# Fitting a minibinder to a single-stranded DNA-binding protein

How can a small helical protein grip a sheet where exposed aromatic rings sit among charged and polar side chains? That is the problem posed by this single-stranded DNA-binding protein from Micromonosporaceae, shown here possibly as just one domain. All structures and binding verdicts are computed, and none has been checked by experiment.

Target: MLFNLTFEGNLAAEPELRYTPAGKALCRMRVGHNTRRRNTSGEWVNGPTVWITVTAWEDLAERVAESLRKGDTVIIDARDDLSVYAYQTEGAERPSGQLQVTAANIALSLRFNPATSQREVKGGFGKRSDSDFESAWDAVSGELEPAF

Starting binder: QSLEELRELARRYGAPAVAQFERFLNAPPDDRDAQLANALFFLFDEGAPSERILAFAESFFSPEGYERFRESLERSQ

Computed backbone of the complex, before any changes:
Amino acid sequence: MLFNLTFEGNLAAEPELRYTPAGKALCRMRVGHNTRRRNTSGEWVNGPTVWITVTAWEDLAERVAESLRKGDTVIIDARDDLSVYAYQTEGAERPSGQLQVTAANIALSLRFNPATSQREVKGGFGKRSDSDFESAWDAVSGELEPAF
Amino acid sequence: QSLEELRELARRYGAPAVAQFERFLNAPPDDRDAQLANALFFLFDEGAPSERILAFAESFFSPEGYERFRESLERSQ
């Protein structure tokens, strides 16, 4: 039976890329989802942070390590692999919960900060060199066909 | 090094480590090493001594797998 969870949060630390004995990449992230709520006076105030541990595997793990930094706002697409653990540290007034998910995808959020795409267009008018650009520009003076 | 000792180490470092240990115990054979590695990295992140982590890894992984795991753990320093 399918279970899907999508949430936005902030990375608590730098992602660290690691490898299993067989060489499979993995990257664990601790993601904080901030909440807001109304107080008894009707004012919006900060609520508790929901902490979620996110694991990315294989190519996604490597891309996370190359792309994301501590503090980045991300959107997590998580699938069936959900675990929930409850615990209470000594001296705490009440128990805490820990959610753990495996990411199917991770996106950098543009809600608060701009981002730069690293995708390059190859061929036709894509970035290659000044000489390539000048040649394509000269063709545009007459006719220009996009490359695929 | 025994699975009981690993379980006690996970309990000492909290419920998130216990969750990862349980995933390892329930993993199919072709995923066991990956889930154990993930659990051991979690213990390292929670402050468990790397000496203890490497001892468990050496007893559970093949020699080649242990070396790869060790190199990865040391890069996390």

Each step alters the parent sequence, the best design so far. Substituted residues are always the binder's, and the partners they touch are the target's.

## R to L at position 23, D to S at position 45

Problem: R23 forms a salt bridge with D81 and a hydrogen bond with S83. D45 pairs with R18 and R28, near the like-charged E16. Do these substitutions enhance predicted binding?

Solution: No, it is diminished. L23 and S45 only graze the target, so the lost salt bridges are the likely cost.

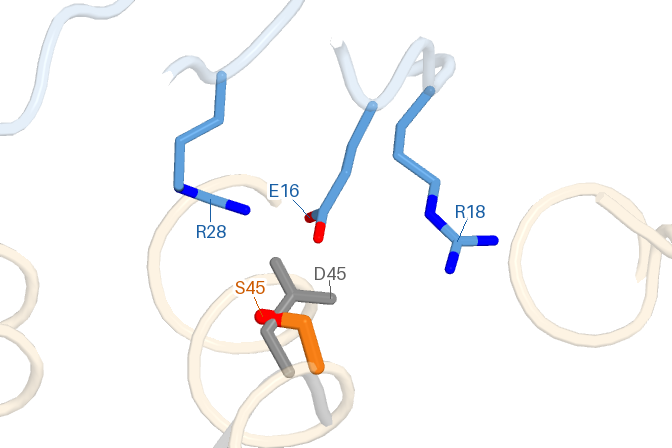
D to S at position 45 beside target E16, R18 and R28, with the old side chain gray, the new orange and the target blue. Only one of the repeated predictions is pictured each time, with dashes for its possible hydrogen bonds; a bond that most other predictions lack is treated as absent in the text.

## P to I at position 16, F to H at position 41

Problem: P16 rests against Q98, its backbone bonding to Q100. F41 covers R18, Y19 and L26. Would these substitutions help or hurt the modelled interaction?

Solution: Hurt, badly. No reliable pose emerges, leaving no contacts to explain why.

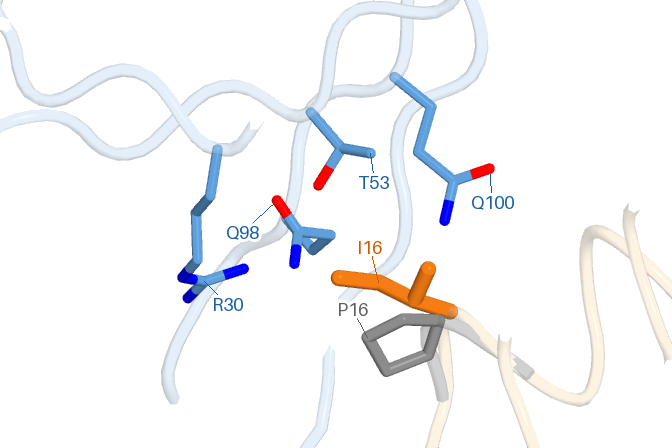
P to I at position 16, overlaid on the earlier pose near target Q98 and Q100.

## D to E at position 45, R to I at position 75

Problem: D45 bridges R18 and R28, while R75 brushes Y19. Claim: this variant is a better predicted binder than the parent sequence. Agree or disagree?

Solution: Disagree; it is predicted to bind worse. E45 keeps both bridges and I75 makes no lasting contact, which leaves the decline largely unexplained.

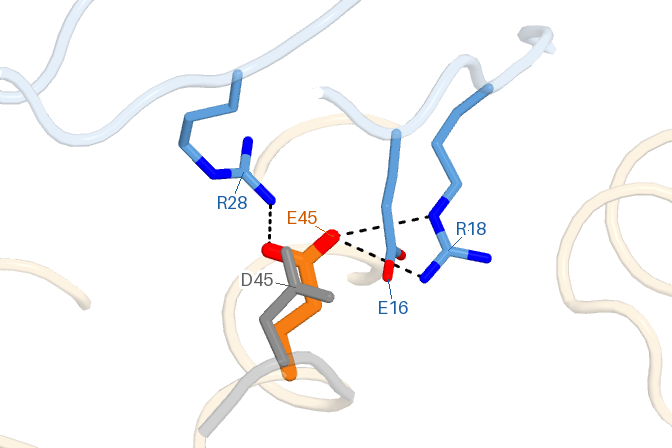
D to E at position 45 beside target E16, R18 and R28.

## A to P at position 15, F to Y at position 41

Problem: In helix 2, A15 touches Y85 and Y87. In helix 3, F41 covers R18, Y19 and L26. Is stronger binding expected?

Solution: Yes, and both substitutions carry forward. Y41 retains the ring's contacts and adds a hydrogen bond to the Y19 backbone, while P15 touches only Y87. The new bond plausibly helps, though proline may also steady its helix's start.

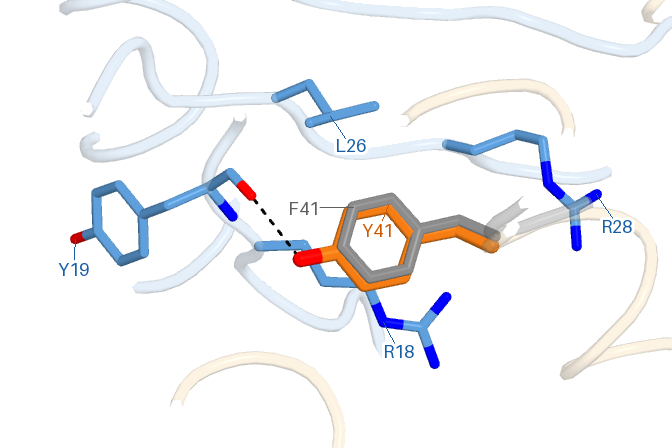
F to Y at position 41 among target R18, Y19, L26 and R28.

## A to R at position 19, F to H at position 42

Problem: A19 lies against Y85, and F42 against R28. Is predicted binding enhanced?

Solution: No, diminished. R19 hydrogen-bonds to S83 and H42 to R28, and both keep the old contacts. Perhaps these bonds fail to repay the cost of stripping water from polar groups.

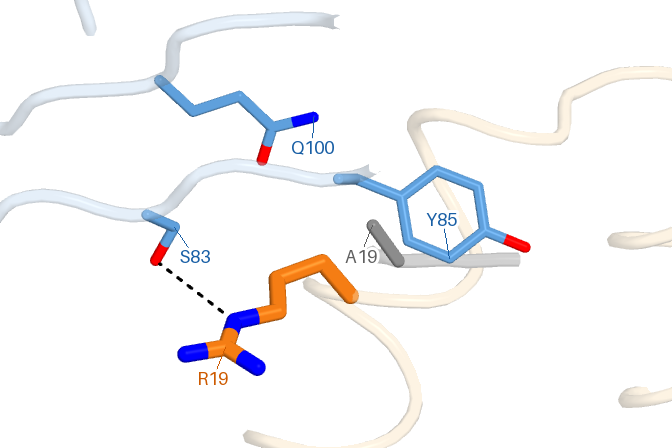
A to R at position 19 near target S83, Y85 and Q100.

## A to L at position 34, F to I at position 61

Problem: A34 meets W57, and the loop residue F61 meets P21. Would these substitutions help or hurt in the model?

Solution: Hurt. Both keep their partners, but the binder's D33 gains bonds to T20 and A22 while its N38 leaves L26 and its Y41 loses packing with Y19. Helix 3 may be shifting unfavorably.

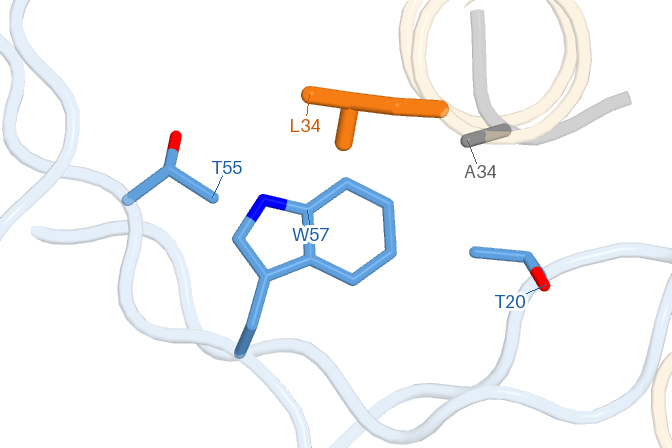
A to L at position 34 near target T20 and W57, with the old binder overlaid on the new pose.

## R to K at position 23, A to D at position 34

Problem: R23 engages D81 and S83, and A34 touches W57. Claim: this variant improves predicted binding. Agree or disagree?

Solution: Agree, and it becomes the parent sequence. K23 preserves the D81 bridge. D34 still touches W57 while adding a hydrogen bond to T20 and a salt bridge with K24. Matching that lysine's charge probably helps, although neither substitution is tested alone.

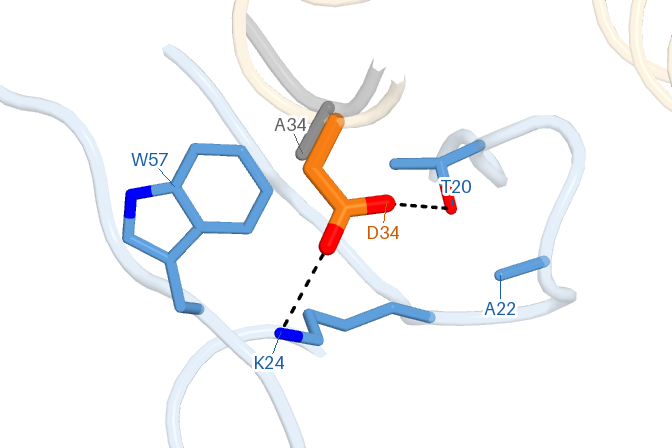
A to D at position 34 among target T20, K24 and W57.

## Q to I at position 20, Q to Y at position 35

Problem: Q20 hydrogen-bonds to Q100, and Q35 skims W57. Does this pair strengthen computed binding?

Solution: No, it weakens. Y35 settles against W57, but the binder's N38 loses that ring, and I20 hardly reaches the target. Giving up a polar contact may outweigh the added aromatic one.

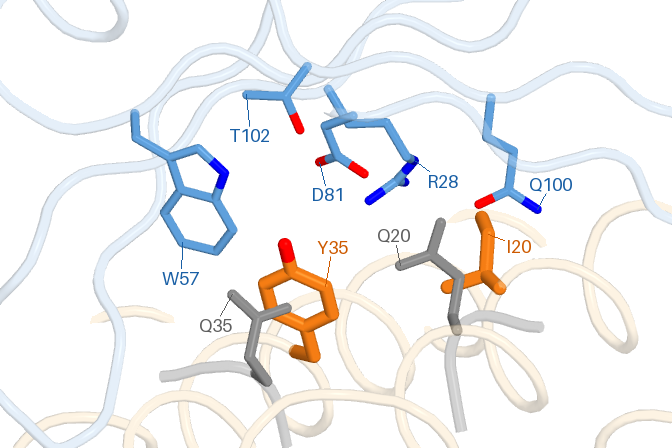
Q to I at position 20 and Q to Y at position 35, with target R28, W57 and Q100.

## Y to I at position 41, F to Y at position 42

Problem: Y41 touches R18 and L26 and bonds to the Y19 backbone. F42 leans on R28. Is predicted binding enhanced?

Solution: No, it is greatly diminished. I41 and Y42 keep those side-chain partners, but the backbone bond disappears. Isoleucine lacks both ring and hydroxyl, a likely handicap here.

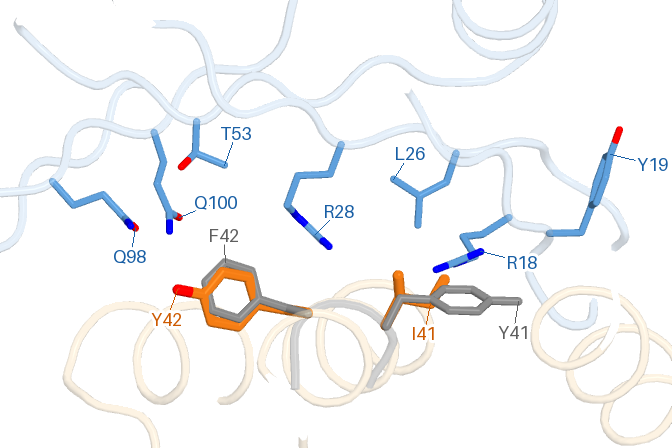
Y to I at position 41 and F to Y at position 42, with target R18, Y19, L26 and R28.

## D to I at position 33, S to E at position 76

Problem: D33 scarcely reaches P21, and S76 hydrogen-bonds to R18. Would these substitutions help or hurt predicted binding?

Solution: Neither, really, so the parent sequence stays. I33 contacts P21, and E76 forms a salt bridge with R18 but approaches E16. Attraction and repulsion may cancel.

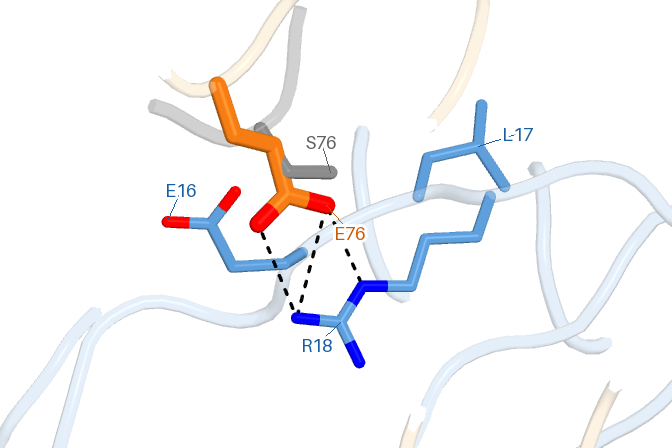
S to E at position 76 near target E16 and R18.

## D to R at position 33, S to A at position 72

Problem: D33 grazes P21, while S72 in helix 5 touches Y19 and bonds to its backbone. Claim: this variant is the better predicted binder. Agree or disagree?

Solution: Disagree; it fares far worse. R33 contacts P21, but A72 has no hydroxyl and nearly loses Y19. That missing bond is a plausible cause, as is added positive charge near the target's K24.

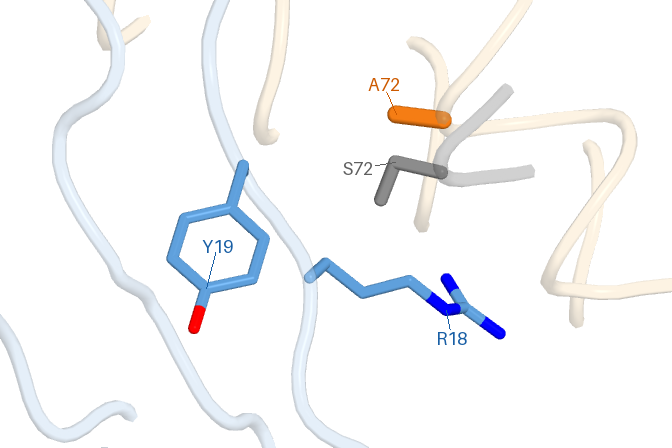
S to A at position 72 beside target R18 and Y19.

## P to Q at position 16, Y to E at position 41

Problem: P16 sits against Y87 and Q98. Y41 engages R18, L26 and the Y19 backbone. Is stronger binding expected?

Solution: No, predicted binding weakens sharply, and the binder cannot be placed with confidence. Losing either the rigid proline or the aromatic ring could be responsible.

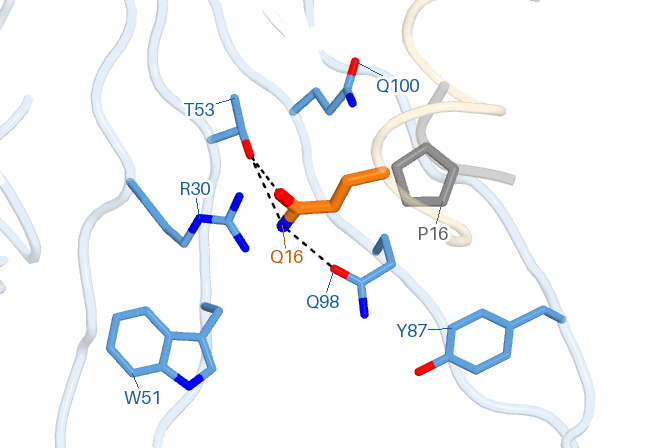
P to Q at position 16 near target Y87, Q98 and Q100.

## A to H at position 37, F to M at position 61

Problem: A37 nestles against T20, and F61 against P21. Is modelled binding enhanced?

Solution: No, it falls steeply, with no trustworthy pose. Histidine may crowd a space suited to alanine, but there are no contacts to confirm this.

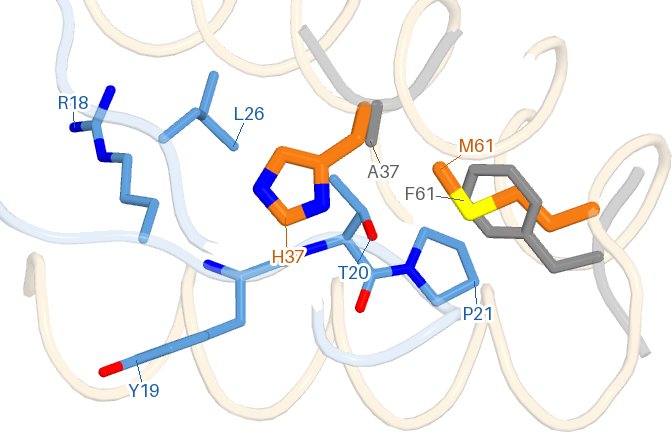
A to H at position 37 and F to M at position 61, overlaid on the earlier pose by target T20 and P21.

## D to E at position 45, G to Y at position 65

Problem: D45 bridges R18 and R28, and G65 lies at the fringe of P21. Would these substitutions help or hurt the predicted interaction?

Solution: Hurt, greatly. E45 keeps both bridges but nears E16. Y65 reaches P21 while the binder's F61 loses it, suggesting that the new ring displaces the old.

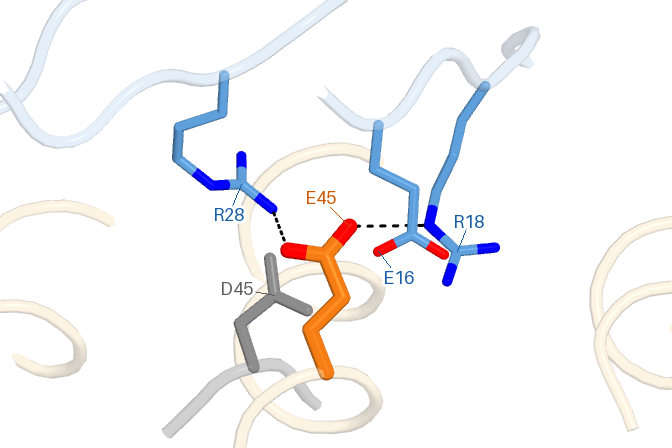
D to E at position 45 with target E16, R18 and R28.

## Y to N at position 41, F to L at position 42

Problem: Y41 spans R18, L26 and the Y19 backbone, and F42 meets R28. Claim: this variant is predicted to bind better. Agree or disagree?

Solution: Disagree; it is much worse. L42 still meets R28, but N41 retains only R18. Asparagine is probably too short to replace tyrosine.

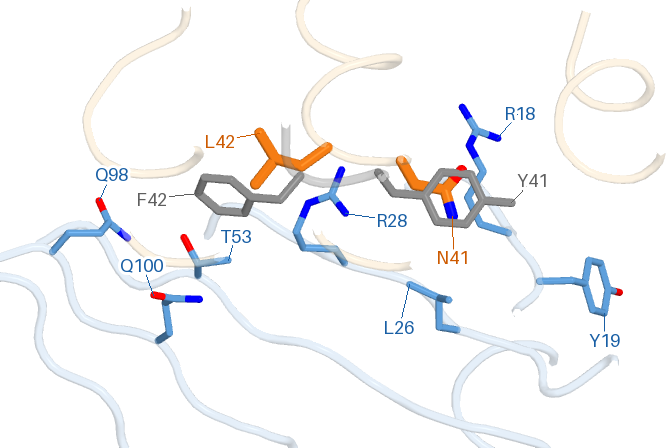
Y to N at position 41 and F to L at position 42, with target R18, Y19, L26 and R28.

## P to W at position 15, S to K at position 76

Problem: P15 touches Y87, and S76 bonds to R18. Does this pair strengthen predicted binding?

Solution: No, it weakens. W15 finds no partner beyond Y87, and K76 loses steady contact, possibly repelled by R18.

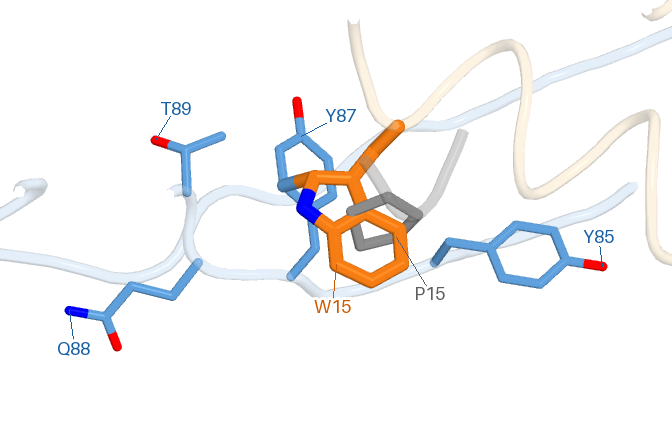
P to W at position 15 near target Y85 and Y87.

## N to L at position 38, F to D at position 42

Problem: N38 touches L26 and W57, and F42 rests on R28. Is predicted binding enhanced?

Solution: Yes, and both substitutions carry forward. L38 spreads across L26, R28, T55 and W57, and D42 forms a salt bridge with R28. The binder's Q20 switches from Q100 to R28, while its D34 loses the T20 bond. Broader nonpolar packing and charge pairing likely both contribute.

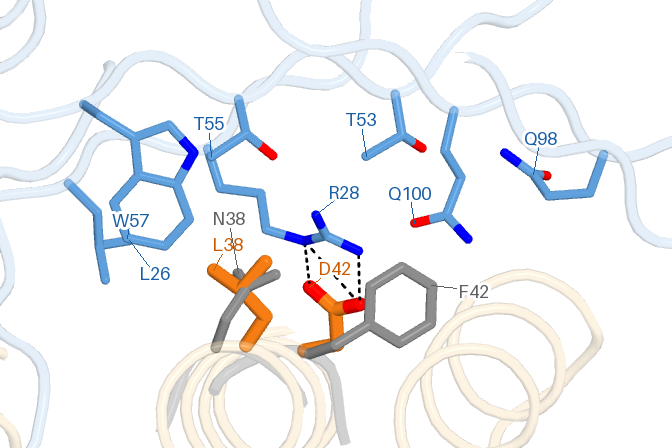
N to L at position 38 and F to D at position 42, with target L26, R28, T55 and W57.

## Q to K at position 20, D to N at position 42

Problem: Q20 hydrogen-bonds to R28, and D42 pairs with its charge. Would these substitutions help or hurt modelled binding?

Solution: Hurt, severely. N42 offers R28 a hydrogen bond in place of the salt bridge, and K20 bonds to Q100 but brings positive charge near R28. Both changes probably suit that arginine poorly.

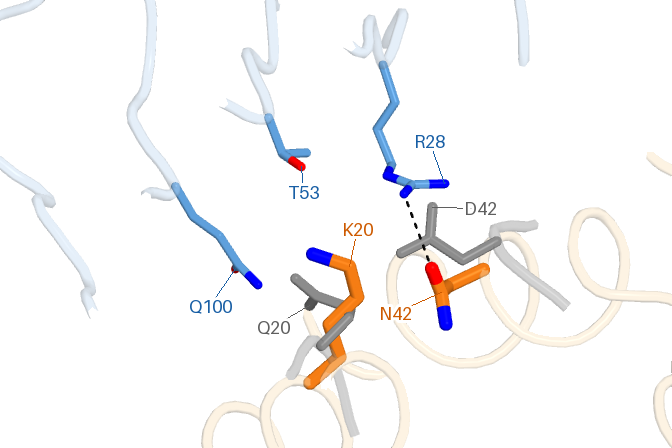
Q to K at position 20 and D to N at position 42, with target R28 and Q100.

## What the target wants

The best design carries P15, K23, D34, L38, Y41 and D42. Its interface is modelled with confidence, and its predicted binding is far better than the starting binder's.

Final binder: QSLEELRELARRYGPPAVAQFEKFLNAPPDDRDDQLALALYDLFDEGAPSERILAFAESFFSPEGYERFRESLERSQ

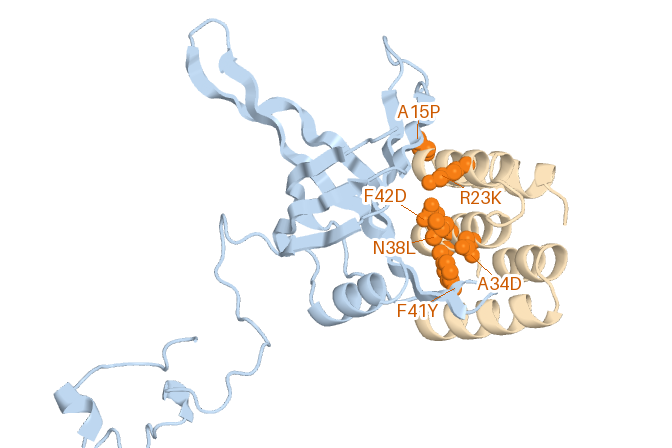
The final complex, with the target pale blue, the binder pale orange and the changed side chains as orange spheres.

The predictions favor complementary charges: aspartates at binder positions 34, 42 and 45 facing the target's K24, R28 and R18, and lysine at 23 facing D81. They also favor leucine at 38 over the target's L26 and W57, and tyrosine at 41 and serine at 72 bonding to its Y19 backbone. The binder's compact P15, P16 and A19 cover the target's Y87, Q98 and Y85, while its Q20 bonds to R28 and its F61 and R68 hold P21.

Because substitutions come in pairs, individual credit is uncertain. Still, the predictions argue against positive charges beside the target's arginines, added bulk at binder positions 19, 37 or 65, a longer acid at 45, and giving up the proline at 16 or the hydroxyls at 41 and 72.